# A nanobody against UPF0235 protein DCW68_06425

A glutamine, able both to donate and to accept hydrogen bonds, sits near the start of a helix in UPF0235 protein DCW68_06425 from Alphaproteobacteria. This protein is the target, and the binder is a nanobody (VHH). All structures and outcomes here are model predictions, untested by experiment.

Target sequence, possibly one domain of the protein: MMFTPTNNGLRFMVKLTPKGRKNALCGTISSPEGGEILKASVTAAPEDGKANEALIRLLSDSWDIPRATFCLTSGATSRLKGLFISGNPQALIGQAEGWPKISPGSKRK

Starting binder: QVQLQESGGGLVQPGGSLRLSCAASGSPISEGVVGWYRQPPGKQREWVATITRSGSTLYADSVKGRFAISRDNAKNTVYLQMNDLKPEDTAVYYCNAYIRRQNSWGQGTQVTVSS

Here is the predicted structure of the unmutated complex.
Amino acid sequence: MMFTPTNNGLRFMVKLTPKGRKNALCGTISSPEGGEILKASVTAAPEDGKANEALIRLLSDSWDIPRATFCLTSGATSRLKGLFISGNPQALIGQAEGWPKISPGSKRK
Amino acid sequence: QVQLQESGGGLVQPGGSLRLSCAASGSPISEGVVGWYRQPPGKQREWVATITRSGSTLYADSVKGRFAISRDNAKNTVYLQMNDLKPEDTAVYYCNAYIRRQNSWGQGTQVTVSS
């Protein structure tokens, strides 16, 4: 499972590739800690804040969730990022079962 | 509307076991995401375990290997088997269900782990 419920939302991890060819979700990889890490690519530069903002926009657009519900919890200057989605955890898990992990066209790598 | 009733709490010695039950009425639990939260004395409510619609299970790190969440669709009930209980597991345990876009909480059941 990619998402970890908390008291007030979901935590998850993203491995972000900045300066990529396109803004895309690229599937998941296994973590040694027993979870899954979402891979994502954004075209934005890795400069402080730009790639992180592009990642949040990509997630918001891909999952149809307001950008304001996302918060970067770790990895501001790291390619491995911790994120948080605020809301009722059980409701979010129910919605997340329908969220794509691969953007259209990403399969043509 | 979904109504949830917890049961199975009580006083137990460290190392002991309890099984909590969360009986649902009004909608099938097979259609929902159901979980357990707990509120230790003087602390905020914290997540314990979740079972998804597909039957996948998730656990907080503090309870992995000791607690097991399961579901009986015929009885419309979710269980929390708690083994190797420790004093820090003392809390009011709440069932939470998200079924058909409706979020419901039980009233809680007290679990006390003490010598």

Numbering runs sequentially along each chain and follows no antibody scheme. A script chooses the mutations, always in the binder, and each variant is built on and compared with the incumbent, the best design so far.

## The three binding loops

The first variant, G to L at position 35 in CDR1 with L to I at position 58 in CDR2, is predicted to lose affinity. One mutation adds bulk, and the other moves a branch closer to the backbone. Neither this variant nor the starting design docks convincingly, so contacts cannot explain the loss. The starting design remains the incumbent.

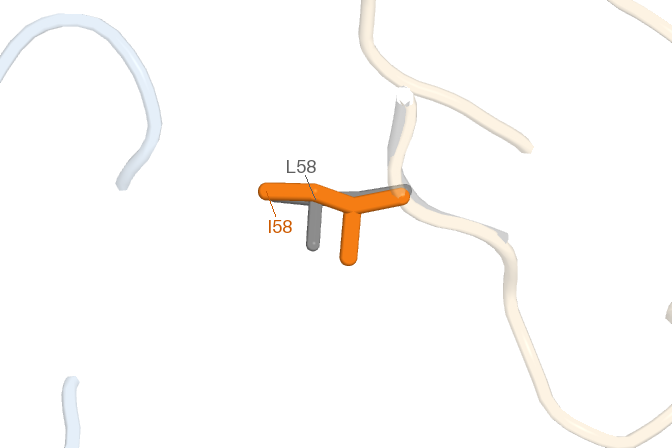
L to I at position 58, with the old binder laid onto the new pose and the old side chain gray, the new one orange and no target residue (blue in close-ups) near enough to draw. Only one of the repeated predictions is pictured each time, with dashes for its possible hydrogen bonds; the description keeps to bonds found in a majority of the models.

Think of S to Y at position 56 in CDR2 as a roughly neutral mutation for predicted binding. The binder still has no reliable pose, so there is no defined surface against which to judge the ring. The mutation is set aside.

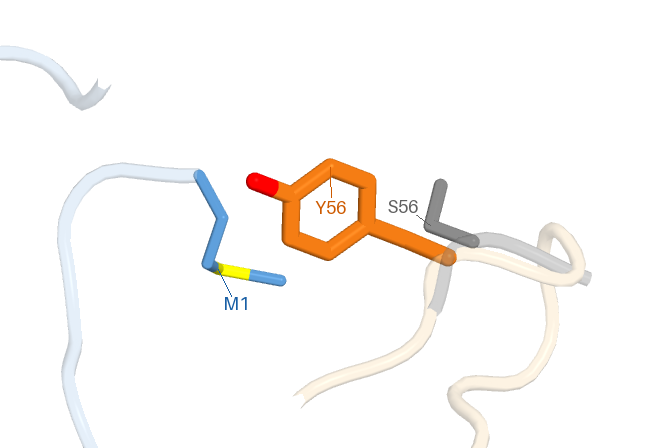
S to Y at position 56, with target M1.

In silico, R to K at position 100 with N to L at position 103, both in CDR3, should raise affinity. A credible pose now appears. The binder's L103 lies against target N88 and A91 at the start of the helix, while its K100 makes no lasting contact. Leucine plausibly suits the small nonpolar A91 side chain, although the two mutations are not tested apart. This variant becomes the incumbent.

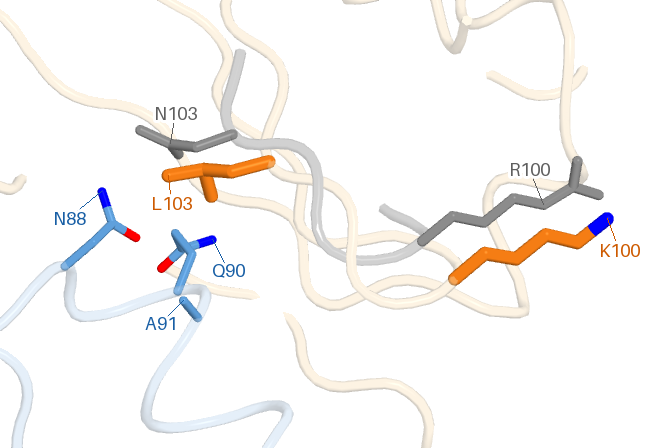
N to L at position 103 and R to K at position 100, with target N88, Q90 and A91.

## The helix from Q90 to E97

With V to L at position 33 in CDR1 and Y to T at position 98 in CDR3, the modelled binder holds the target far less firmly. In the incumbent, V33 rests on target Q90 and I93, and Y98 covers target Q90, A91 and G94. Leucine needs more room than valine, and threonine cannot span the surface that a ring does. Either could explain why the pose dissolves, and both are dropped.

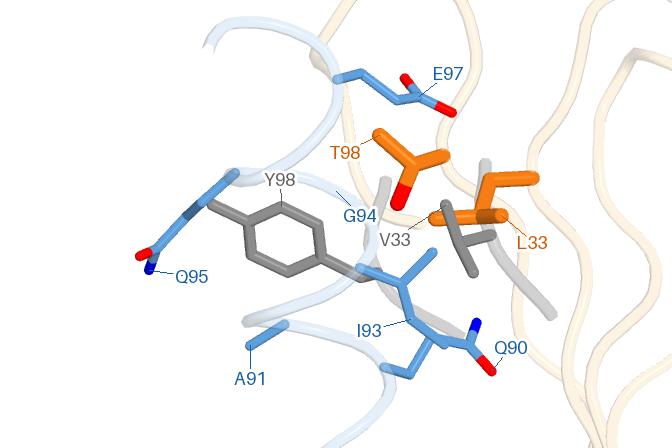
V to L at position 33 and Y to T at position 98, with target Q90, A91, I93, G94, Q95 and E97.

The variant with R to Q at position 53 in CDR2 and Y to F at position 98 is expected to lose much of its affinity. The incumbent's R53 lies along target E97, forms a salt bridge with it and hydrogen-bonds to the backbone of target G94. Glutamine gives up the charge, while phenylalanine keeps the ring and sheds only a hydroxyl. The lost salt bridge is the likelier suspect, but the variant has no dependable pose to inspect and is discarded.

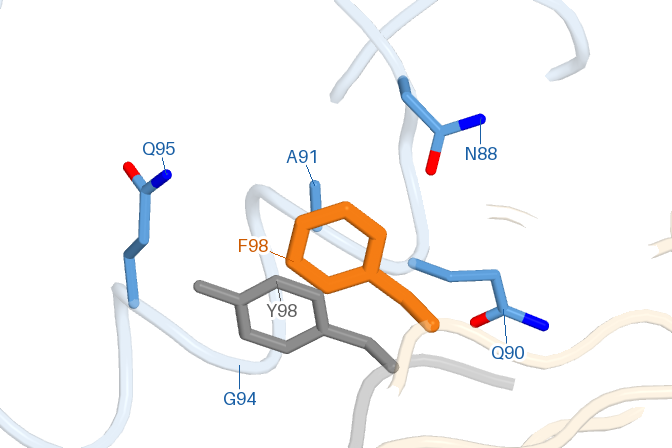
Y to F at position 98, with target N88, Q90, A91, G94 and Q95.

Think of T to Y at position 52 in CDR2 with L to Y at position 103 as a large downgrade to predicted binding. The incumbent's T52 only grazes target M1, I93 and E97, and its L103 fits against target N88 and A91. Two large rings may be more than these spaces allow. Docking becomes uncertain and the incumbent stays.

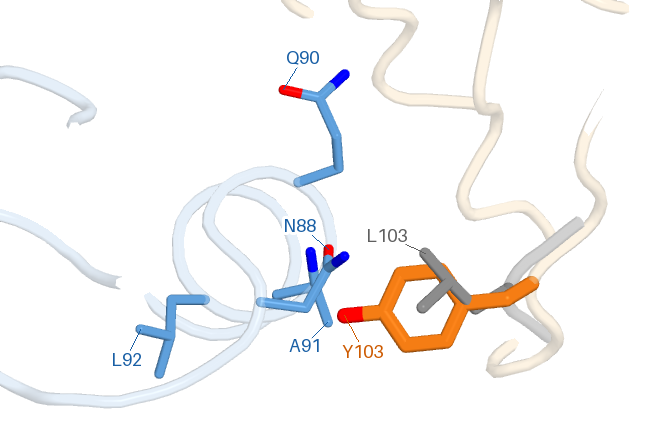
L to Y at position 103, laid onto the earlier pose, with target N88, Q90, A91 and L92.

In silico, G to L at position 35 with L to P at position 103 should lower affinity sharply. The binder's G35 brushes target Q90, so a side chain there could crowd the glutamine. Proline restricts the CDR3 backbone and lacks leucine's reach toward target N88 and A91. No clear pose survives, and neither mutation is kept.

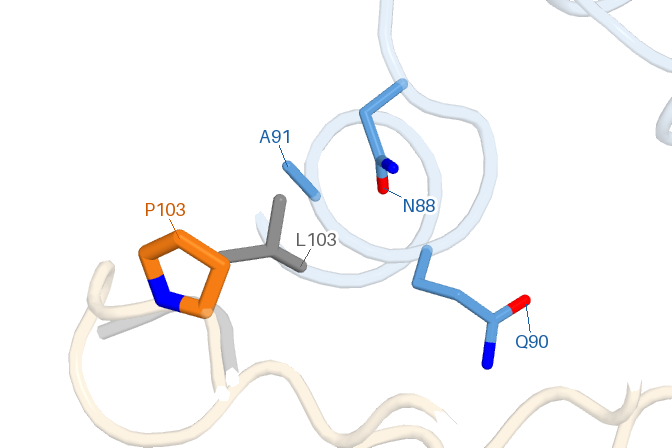
L to P at position 103, laid onto the earlier pose, with target N88, Q90 and A91.

With N to F at position 96 and Y to Q at position 98, both in CDR3, the computed hold on the target is much weaker. Both original residues touch target Q90. The variant puts a bulky nonpolar ring beside that amide and removes the ring lying over target A91 and G94. The pose is lost, with no way to apportion the blame, and the incumbent stands.

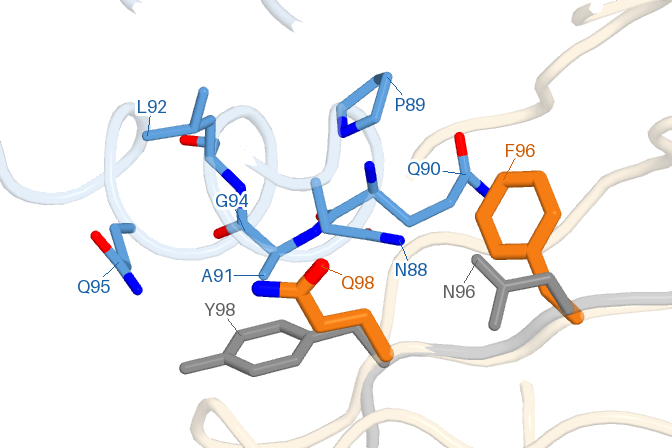
Y to Q at position 98 and N to F at position 96, laid onto the earlier pose, with target N88, P89, Q90, A91, L92, G94 and Q95.

The variant with G to R at position 35 and Y to L at position 98 is predicted to suffer a large drop in affinity. Arginine adds a long charged chain where glycine just meets target Q90, and leucine replaces a flat surface against the helix with a smaller branched one. The variant has no settled pose and is dropped. Every replacement of binder Y98 has fared badly, though always alongside another mutation.

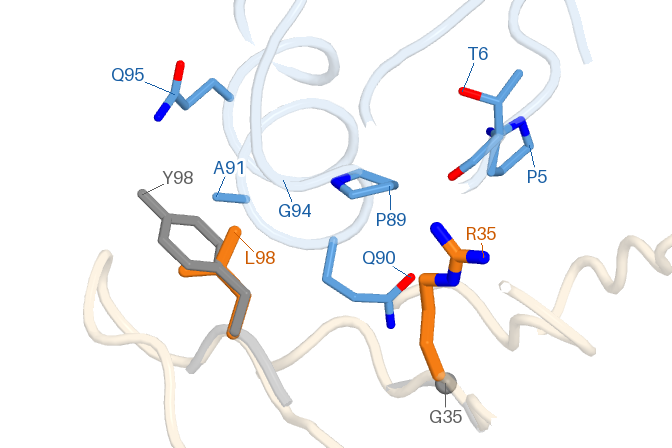
Y to L at position 98 and G to R at position 35, laid onto the earlier pose, with target P5, T6, P89, Q90, A91, G94 and Q95.

Think of T to V at position 52 with L to Y at position 103 as a major downgrade in modelled binding. Valine is about the size of threonine, yet the pose fails again. That casts suspicion on tyrosine in place of the leucine that meets target N88 and A91. However, both variants with binder Y103 also remove the hydroxyl of binder T52, near target E97, so the cause stays open. The incumbent is unchanged.

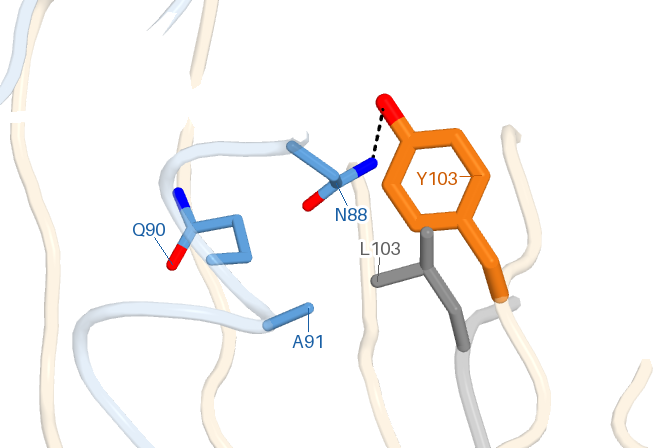
L to Y at position 103, with target N88, Q90 and A91.

In silico, I to V at position 29 in CDR1 with Q to E at position 102 in CDR3 should leave affinity about where it is. Neither position touches the target consistently before or after, which probably explains the tolerance. Elsewhere, binder T50 gains packing on target Q90 and binder Y98 on target Q95, without evident benefit. The mutations are not carried forward.

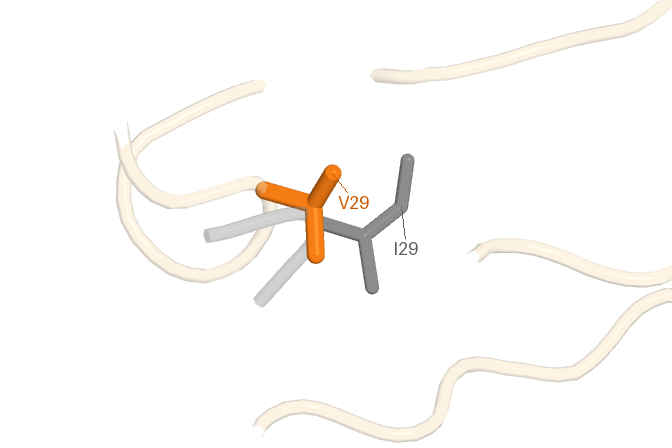
I to V at position 29, with no target residue near enough to draw.

With G to L at position 35 alone, the binder is predicted to hold the target far more weakly. Glycine makes only glancing contact with target Q90, yet leucine is enough to unsettle the whole pose. The likely value of glycine is the space it leaves for the glutamine, which fits every variant with leucine or arginine here. G35 stays.

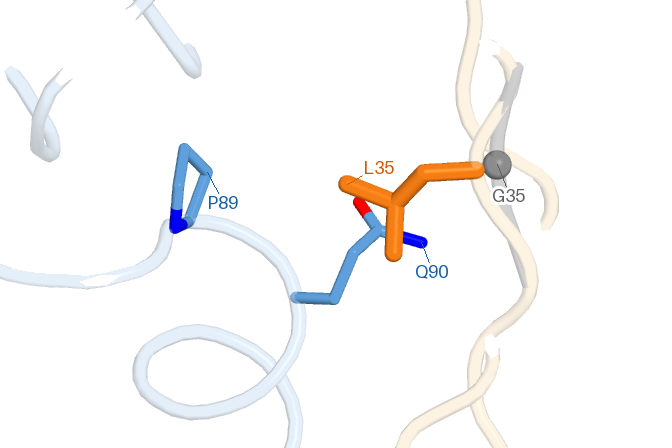
G to L at position 35, laid onto the earlier pose, with target P89 and Q90.

## The helix and the target's N-terminal segment

The variant with L to M at position 58 and N to E at position 96 is expected to gain affinity. The binder's M58 keeps leucine's contacts with target M1 and P5 and also reaches target I93, as a flexible, unbranched chain well might. Where binder N96 simply rested on target Q90, E96 accepts hydrogen bonds from target N88 and Q90. The binder's framework residue Y37 also gains a hydrogen bond to target Q90. Either mutation may contribute, and both enter the new incumbent.

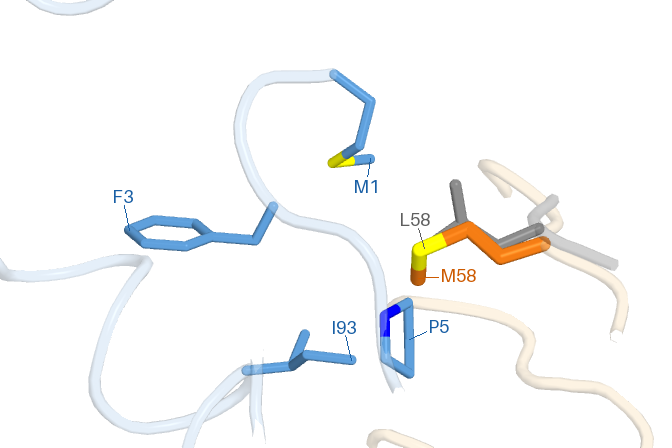
L to M at position 58, with target M1, F3, P5 and I93.

Think of R to G at position 53 as a steep downgrade to predicted binding. Glycine retains only a faint contact with target E97. The salt bridge, the packing on that glutamate and the hydrogen bond to the target's G94 backbone all go. As this mutation is alone, it gives direct evidence for the arginine, which is retained.

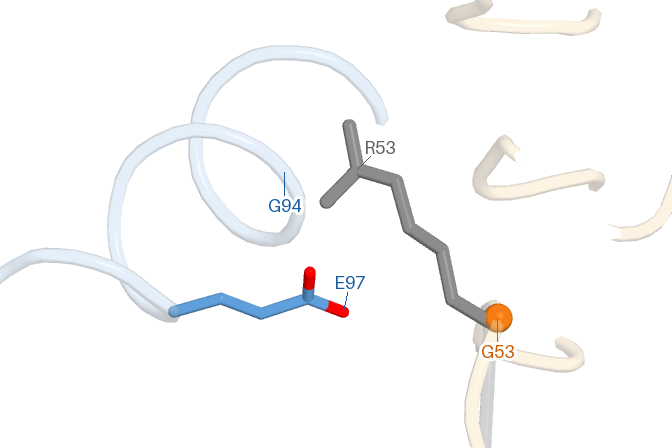
R to G at position 53, with target G94 and E97.

In silico, T to L at position 50 in CDR2 with E to K at position 96 should reduce affinity greatly. The incumbent's T50 hydrogen-bonds to target Q90, and its E96 to target N88 and Q90. Leucine cannot form such a side-chain bond, and lysine turns an acceptor into a positively charged donor. Disturbing both partners of the glutamine may be why no reliable pose remains. Both mutations are rejected.

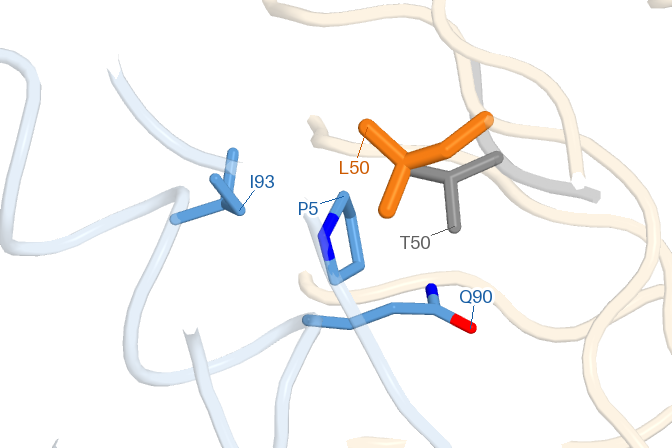
T to L at position 50, with target P5, Q90 and I93.

With R to Y at position 53, the modelled grip on the target is much looser. The binder no longer docks convincingly, so size and a polar hydroxyl do not replace the arginine's contacts with target G94 and E97. Glutamine, glycine and tyrosine all lack the positive charge, suggesting that the salt bridge matters. The incumbent keeps R53.

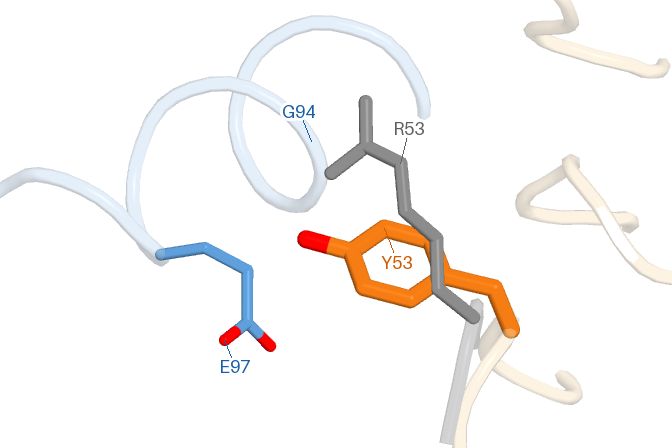
R to Y at position 53, with target G94 and E97.

The variant with V to S at position 34 in CDR1 is predicted to keep roughly the incumbent's affinity. Both side chains sit at the margin of target Q90. Nearby, the binder's G35 backbone gains a hydrogen bond to target Q90 and its T50 packs there, while its Y37 trades a bond to Q90 for packing on target P89. Binder R53 loses its bond to target G94, and binder Y98 its packing on Q90. These shifts appear to cancel, and the mutation is not adopted.

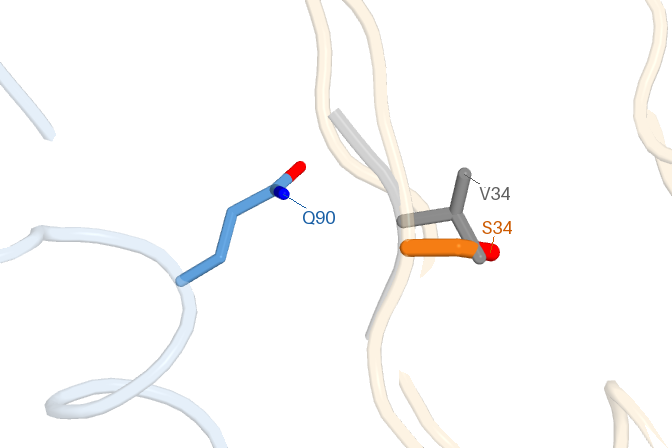
V to S at position 34, with target Q90.

Think of S to Y at position 56, on this incumbent, as an upgrade to predicted binding. Serine hardly reaches target M1, whereas tyrosine packs against it, and binder M58 gives up its own contact there. Aromatic rings pair well with methionine. The same mutation was neutral in the starting design, perhaps because no stable pose held the ring in place. It now joins the incumbent.

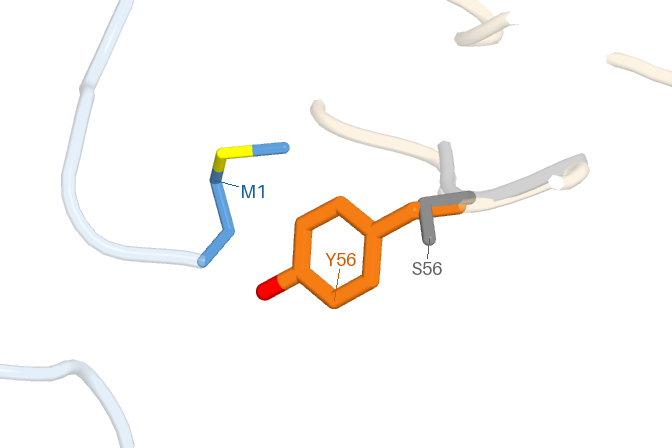
S to Y at position 56, with target M1.

In silico, V to S at position 33 with T to I at position 50 should increase affinity. The two positions effectively swap roles. Binder V33 packed on target Q90 and I93, whereas S33 hydrogen-bonds to Q90 through both backbone and side chain. Binder T50 bonded to target Q90, whereas I50 packs on the nonpolar target residues P5 and I93.

The binder's G35 backbone also gains a bond to target Q90, and its T52 and R53 backbone gain bonds to target E97. In return, binder E96 loses its bond to Q90 and binder R53 its packing on E97. A better match of polar and nonpolar partners plausibly explains the gain, but neither mutation can be credited alone. Both are kept.

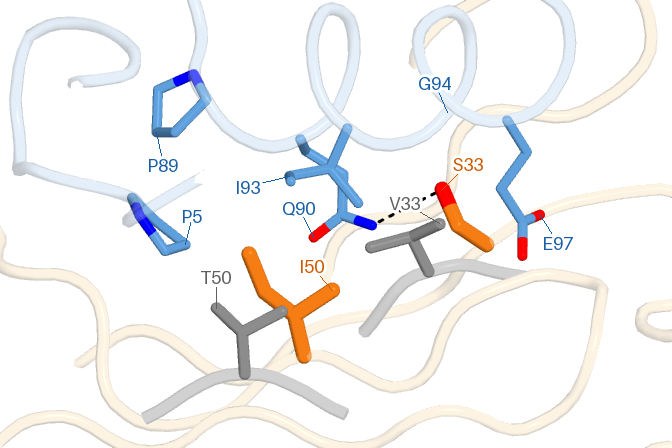
V to S at position 33 and T to I at position 50, with target P5, P89, Q90, I93, G94 and E97.

## What this target wants from a binder

This last incumbent is the best design overall, with a confidently modelled interface and far better predicted binding than the start. Its mutations leave S33, I50, Y56, M58, E96, K100 and L103 in the binder.

Final binder: QVQLQESGGGLVQPGGSLRLSCAASGSPISEGSVGWYRQPPGKQREWVAIITRSGYTMYADSVKGRFAISRDNAKNTVYLQMNDLKPEDTAVYYCEAYIKRQLSWGQGTQVTVSS

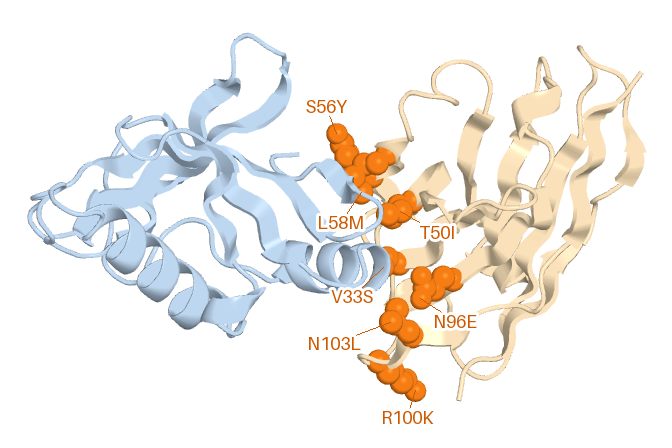
The final complex, with the target pale blue, the binder pale orange and side chains that differ from the start as orange spheres.

The predictions favor a roomy polar pocket for target Q90, with hydrogen bonds from binder S33, Y37 and the G35 backbone. Beside it, binder E96 accepts a hydrogen bond from target N88. Farther along the helix, target E97 calls for a positive partner, binder R53, supported by hydrogen bonds from the small polar T52 and S54.

The remaining surface favors packing. Binder I50 and M58 cover target P5 and I93, the framework's W47 meets target P5 and bonds through its backbone to target N7, and the ring of Y56 rests on target M1. Binder Y98 lies across target Q90, A91, G94 and Q95, with L103 against target N88, Q90 and A91.

The clearest things to avoid in the binder are bulk at position 35 and loss of arginine at position 53. On the weaker evidence of paired mutations, the predictions also discourage replacing Y98 or T52, tyrosine or proline at position 103, and phenylalanine or lysine at position 96.